# Design review: an antibody Fv against a DUF3107 family protein

The target is a DUF3107 family protein from an Actinomycetes bacterium.

Target sequence: MATKKSAETSRIEIRVSVTDSAREIVLESDTTRDEIIAAMNVAMNENSPLILTDHRGRQVIIPASKIGFVEITPPTERKVGFATL

Starting Fv, with VH and VL each numbered sequentially: VH: DVQLQESGPSLVKPSQTLSLTCSVTGDSITRDFWSWIRKFPGNRLEYMGYVKSDGSTGYNPSLKSRISITRDTSKNQYYLDLNSVTTEDTATYYCANLRRDYWGQGTLVTVSA VL: DIVLTQSPATLSVTPGNSVSLSCRASQSVLAYTHWYQQKSHESPRLLIKYALMRVSGIPSRFRGRGRGTRFRLSINSVETEDFGMYFCQQSLSGLYTFGGGTKLEIK

Here is the predicted structure of the unmutated complex.
């Protein structure tokens, strides 16, 4: 039985809220947790935009004053198998 | 209308301290990051360090034993002191706020006996 | 420290042709890379911020791209005023760093 590992198994999910809006932005990114924390520190300490890029190259740009929260979800472990009968 | 202007000596002898002043008009140095950058004769730029809104500083590790950046908020000025200079410190020195693209005109400092 | 390596060191071009300048970071800087132009006897000028964002007043022939560790500045149809030095700079780490620069000169 062959199991394929998805190229996206190392991806994390990033959820960003925007203040004064019900909108949340969800993206999958190859960015590490530490890199996102570094970007948040830059945004908070320098009043610069938070800039995140998903795995397809889409760039999300959020003004520092509009950042609500950032939630980082690690990849979900799951096994992909085949059942042949 | 924001203006940054470097001032200080154009010639410094080896082993002495290079001291420069950046005078800022049109914005307050109590906000944001304020930096010193230098350009060597070969056109290489080096980020030297900063002072930020709370008065804390960060320095290029290659310089951290020799560099000091301070400020006087009442004069809206910040300063560079670079100790124990050699001829390799000959460069054009800029004060800058990189996030807002504010640059002084630059001042050439030559280190020579 | 994050090292930015620019290539080529010198790029000779005939006006009207297009060029692409490279900047590589020793570790990921996400999109926190900026491009500056410096002409002789002038202070540096910001062209592109955050990898992709052209600064107001910068001609559309200047375009940035890239993320992570690899960044490029493209100049379509180079004009005579474009000759000079080009630097990339990163702002993700607390201590900013500049690339070694690319000199754009007339062929």

Every structure and binding outcome described here is computed, not measured.

## Round 1: VH F33I and R99E

Changing VH F33I in CDR-H1 and R99E in CDR-H3 decreases predicted affinity relative to the starting design, the first incumbent. VH F33 rests against target E46, while VH R99 hydrogen-bonds to the backbone of target E46 and N47. The variant has no reliable pose. Glutamate cannot replace arginine as a hydrogen-bond donor and may repel E46, but neither change is tested alone.

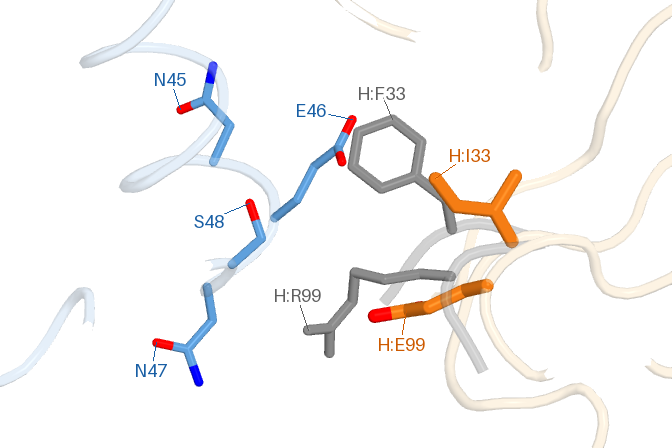
VH R99E and F33I beside target N45, E46, N47 and S48, with old side chains gray, new ones orange and target residues blue. Here and below, any dashes link polar atoms that lie close in one sampled model; the text follows the consensus of the predictions, so the two can differ.

## Round 2: VH D32V, VL Y32V and L92H

VH D32V (CDR-H1), VL Y32V (CDR-L1) and VL L92H (CDR-L3) together come out behind in the prediction. In the incumbent, VH D32 has no stable contact, and VL L92 covers target A38 and A39. VL Y32 lies against target A39, V42 and I51 and hydrogen-bonds to the backbone of P49 and I51. The variant cannot be placed confidently, possibly because valine lacks tyrosine's reach and hydroxyl, and histidine is more polar than this patch prefers.

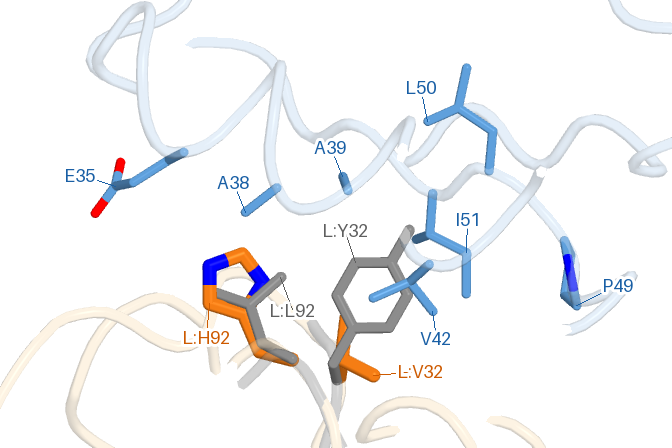
VL Y32V and L92H, overlaid on the earlier pose, with target E35, A38, A39, V42 and P49 to I51.

## Round 3: VL M53Q

The calculation favors VL M53Q in CDR-L2, and this variant becomes the incumbent. Methionine only grazes target I61, whereas glutamine hydrogen-bonds to target Q59 on a strand. The gain probably comes from giving a polar neighbor an amide partner at little cost in packing.

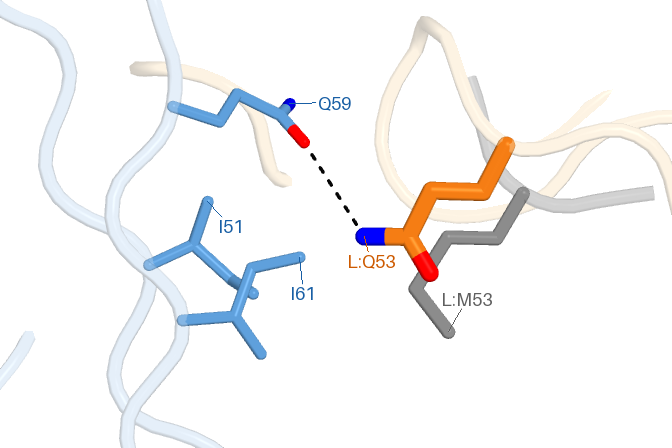
VL M53Q with target I51, Q59 and I61.

## Round 4: VL L30H, Y32Q and L52T

With VL L30H and Y32Q in CDR-L1 and L52T in CDR-L2, the design is far inferior by the score. The incumbent sets VL L30 against target T31 and E35, VL Y32 against target A39 and I51, and VL L52 against target Q59. No dependable pose emerges for the variant. All three replacements are more polar, so lost hydrophobic packing is a plausible cause.

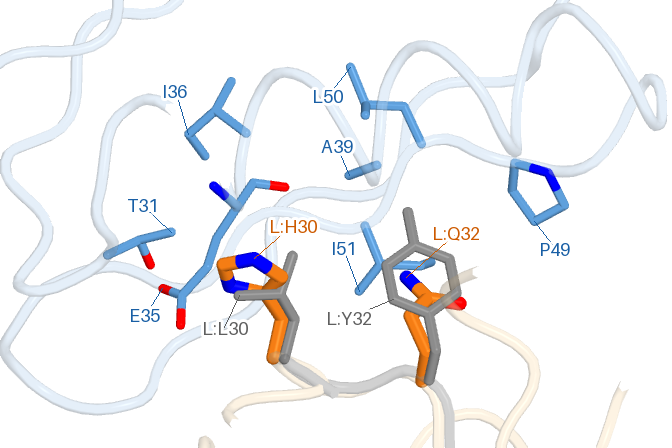
VL Y32Q and L30H, overlaid on the earlier pose, near target T31, E35, A39, P49 and I51.

## Round 5: VH F33Y, VL Q53E and L92S

Combining VH F33Y with VL Q53E and L92S sharply decreases predicted affinity. The new pose is uncertain, leaving only the old contacts to interpret. Tyrosine adds a hydroxyl where VH F33 meets target E46, glutamate puts a charge where VL Q53 bonds to target Q59, and serine removes the bulk that VL L92 lays over target A38. Any of these could contribute.

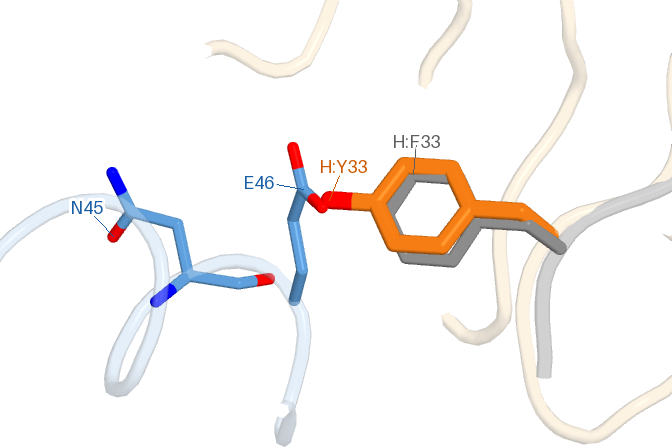
VH F33Y, overlaid on the earlier pose, with target N45 and E46.

## Round 6: VL L30F and Y32W

The CDR-L1 pair VL L30F and Y32W is strongly disfavored by the calculation. The incumbent's leucine fits against target T31 and E35, and its tyrosine bonds to the backbone of target P49 and I51. The variant finds no convincing placement. Larger side chains may crowd the space between the target's helix and strand, and tryptophan lacks the tyrosine hydroxyl.

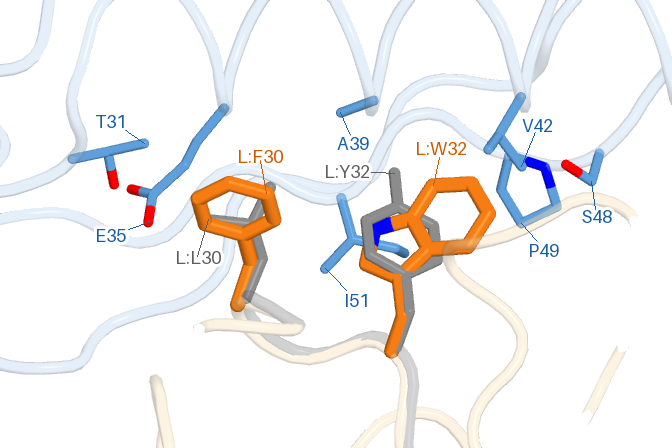
VL Y32W and L30F, overlaid on the earlier pose, near target T31, E35, A39, V42, P49 and I51.

## Round 7: VL Y32W and Y50R

Pairing VL Y32W with Y50R in CDR-L2 leaves the design far behind in the prediction. In the incumbent, VL Y50 lies over target P49 and I51, and VL Y32 also touches I51. The variant's binding mode is unresolved. The tyrosines seem to share a nonpolar patch that a bulkier ring and a charged side chain may fit poorly.

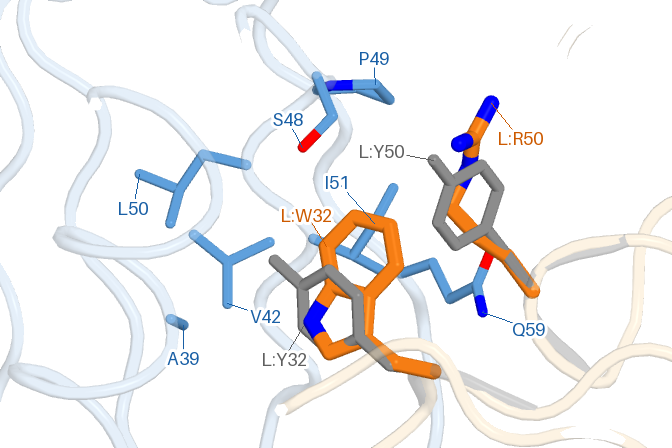
VL Y32W and Y50R, overlaid on the earlier pose, near target A39, V42, P49, I51 and Q59.

## Round 8: VL Y50N, L52I and S91L

Predicted affinity decreases steeply with VL Y50N and L52I in CDR-L2 plus S91L in CDR-L3. Beforehand, VL Y50 covers target P49 and I51, VL L52 meets target Q59, and VL S91 just brushes target V42. Afterward there is no trustworthy pose. Losing the aromatic ring is a reasonable suspect, although the three effects cannot be separated.

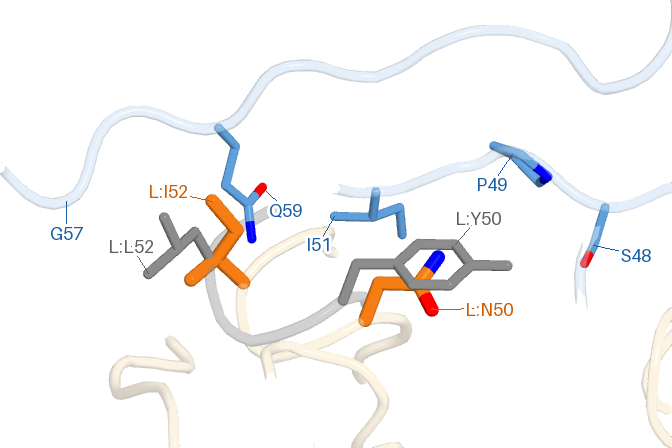
VL Y50N and L52I with target S48, P49, I51, G57 and Q59.

## Round 9: VL L52W

On its own, VL L52W is inferior by the score. Tryptophan keeps leucine's packing against target Q59 and adds a hydrogen bond to it, so the contacts do not explain the loss. The large ring may carry a cost in fit that the extra bond cannot repay.

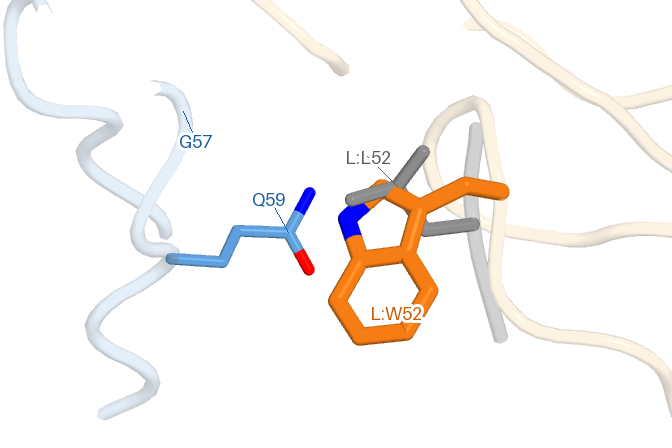
VL L52W with target G57 and Q59.

## Round 10: VL L30M

VL L30M in CDR-L1 increases predicted affinity and joins VL M53Q in the incumbent. Methionine retains the contacts with target T31 and E35 and also reaches A39 on the helix. Its longer, unbranched side chain probably follows this surface better while remaining nonpolar.

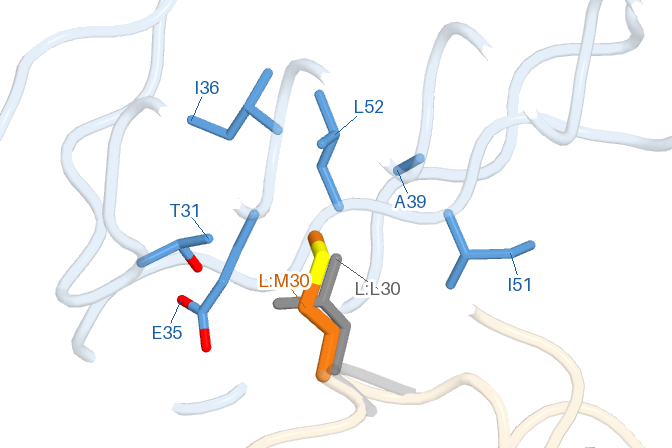
VL L30M with target T31, E35, I36, A39, I51 and L52.

## Round 11: VL Y50L and S91R

The calculation disfavors VL Y50L with S91R. Leucine still covers target P49 and I51, but the position loses its backbone hydrogen bond to target Q59. Arginine only skims target V42 and E46.

Nearby, VL A31 gains contact with target I51, while VL Y32 trades its packing on I51 for target V42 and gains a bond to the P49 backbone. VL L52 and Q53 both let go of target Q59, which may outweigh those gains.

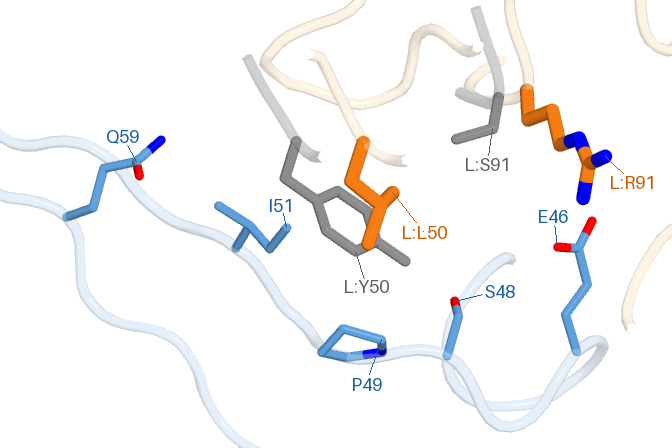
VL Y50L and S91R with target E46, S48, P49, I51 and Q59.

## Round 12: VH K52H, VL M30R

VH K52H in CDR-H2, together with VL M30R, comes out far behind in the prediction. The Fv adopts a different pose, and VH position 52 loses its faint contact with target N45. VL R30 leaves methionine's site on target T31, E35 and A39 to lie against V42 and E46, forming a salt bridge with E46 and a hydrogen bond to S48. These attractive-looking bonds apparently fail to compensate for the original arrangement.

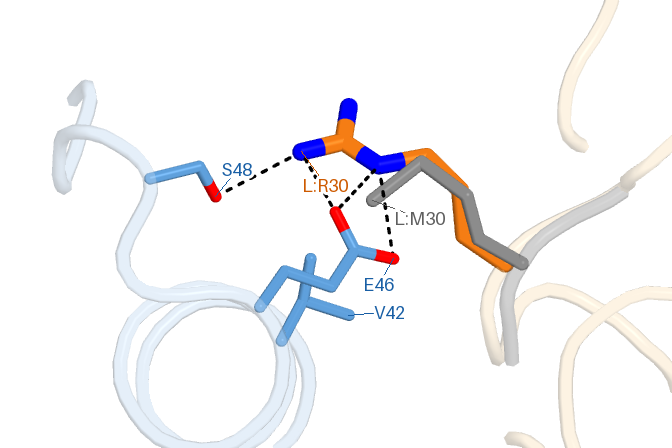
VL M30R, with the old binder overlaid on the new pose, beside target V42, E46 and S48.

## Round 13: VL M30I, Y50S and Y96W

VL M30I, Y50S and Y96W, one in each VL CDR, make the design far inferior by the score. In the incumbent, VL M30 reaches target A39, VL Y50 covers target P49 and I51, and VL Y96 both touches and hydrogen-bonds to target E46. The variant's pose is unreliable, perhaps reflecting the combined loss of methionine's reach, one tyrosine's ring and the other's hydroxyl.

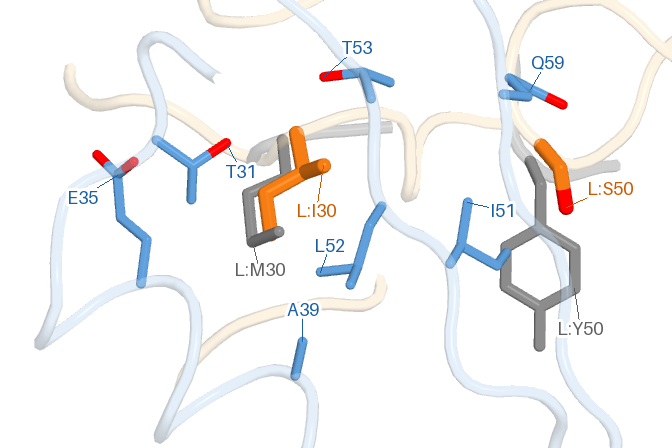
VL M30I and Y50S near target T31, E35, A39, I51 and Q59.

## Round 14: VH F33L, VL S28A

Predicted affinity is essentially unchanged by VH F33L with VL S28A in CDR-L1, so the incumbent stays. Leucine rests against target E46 as phenylalanine does, while alanine replaces serine's hydrogen bond to target E35 with simple packing. Both changes may be neutral, or their effects may cancel.

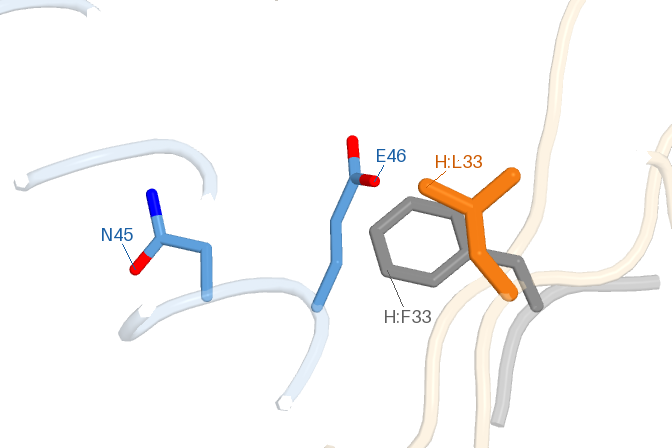
VH F33L with target N45 and E46.

## Round 15: VH D32N, VL L92Y

VH D32N with VL L92Y is disfavored by the calculation. VH position 32 has no lasting target contact in either form. The new tyrosine keeps leucine's contact with target A38 but loses A39. Elsewhere, VL A31 gains packing on target I51 and VL Y32 bonds to the target P49 backbone, but VL Y96 stops packing against target E46. The ring may sit less well on the helix and shift its neighbors.

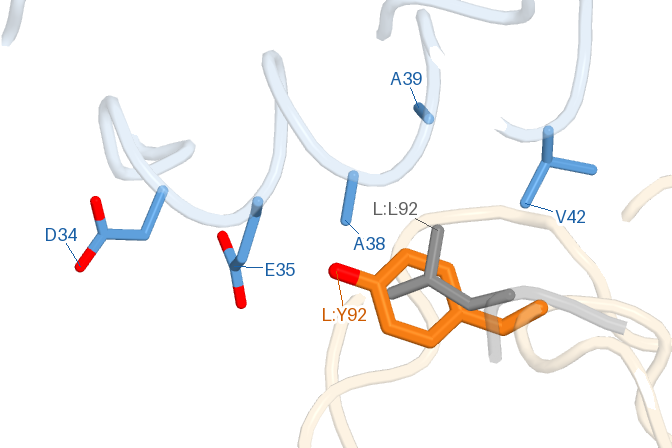
VL L92Y with target D34, E35, A38, A39 and V42.

## Round 16: VH F33L, VL L52I

VH F33L with VL L52I comes out ahead in the prediction, and both enter the incumbent. They still meet target E46 and Q59 respectively, so the contacts offer no clear explanation, though a subtly better fit is possible. Neither is tested alone. VL L52I also appears in round 8, showing that a losing combination need not rule out each member.

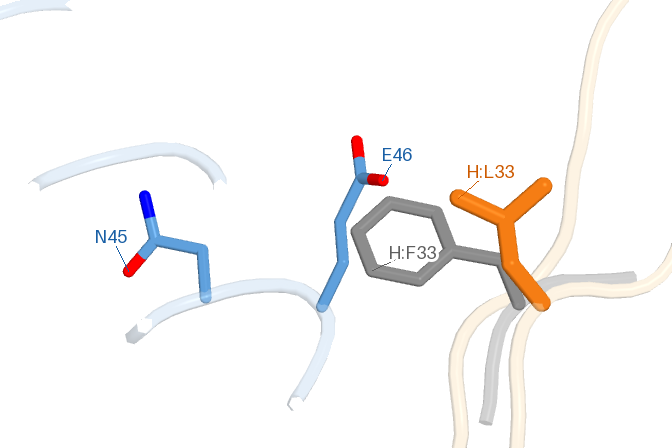
VH F33L beside target N45 and E46.

## Round 17: VH S53N and G58L, VL L95T

With VH S53N and G58L in CDR-H2 and VL L95T in CDR-L3, the design is superior by the score and becomes the incumbent. None of these positions holds a steady target contact before or after. However, VH Y50 gains a hydrogen bond to target E46, suggesting an indirect effect on loop shape that cannot be assigned to one change.

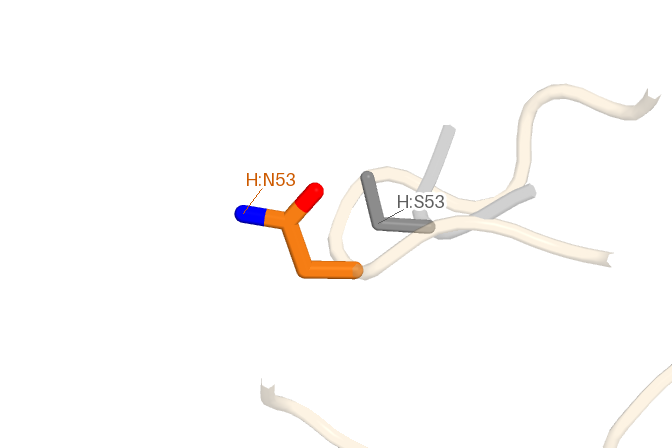
VH S53N, with no target residue near enough to be drawn.

## The final design and what the target wants

The round 17 design is the best overall and comes out far ahead of the start, with a confidently predicted interface. It carries VH F33L, S53N and G58L, and VL L30M, L52I, M53Q and L95T.

Final Fv: VH: DVQLQESGPSLVKPSQTLSLTCSVTGDSITRDLWSWIRKFPGNRLEYMGYVKNDGSTLYNPSLKSRISITRDTSKNQYYLDLNSVTTEDTATYYCANLRRDYWGQGTLVTVSA VL: DIVLTQSPATLSVTPGNSVSLSCRASQSVMAYTHWYQQKSHESPRLLIKYAIQRVSGIPSRFRGRGRGTRFRLSINSVETEDFGMYFCQQSLSGTYTFGGGTKLEIK

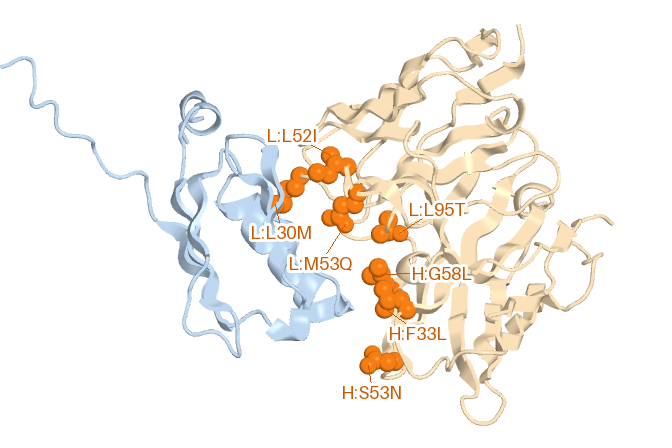
The final complex, with the target pale blue, the binder pale orange and side chains that differ from the start as orange spheres.

The predictions favor nonpolar cover for the target's helix and neighboring strand. That means flexible VL M30 over target T31, E35 and A39, VL L92 over target A38 and A39, and tyrosines at VL 32 and 50 around target I51, with Y32 also bonding to its backbone. At target Q59, they favor a modest aliphatic side chain at VL 52 and a neutral amide at VL 53. Only VL L30M and M53Q are isolated as individual gains.

Around target E46, the favored design offers hydrogen bonds from VH Y50 and VL Y96 and nonpolar packing from VH L33. Further polar contacts link VH K52 and R99 to the backbone of target N45 and N47 respectively, and VL S28 to target E35. Framework VL R67 forms a salt bridge with target D30.

The predictions disfavor tryptophan at VL 52. With less certainty, because the changes come in groups, they also argue against replacing VL Y32, Y50, L92 or Y96, placing a charge at VL 30 or 53, or reversing the charge of VH R99.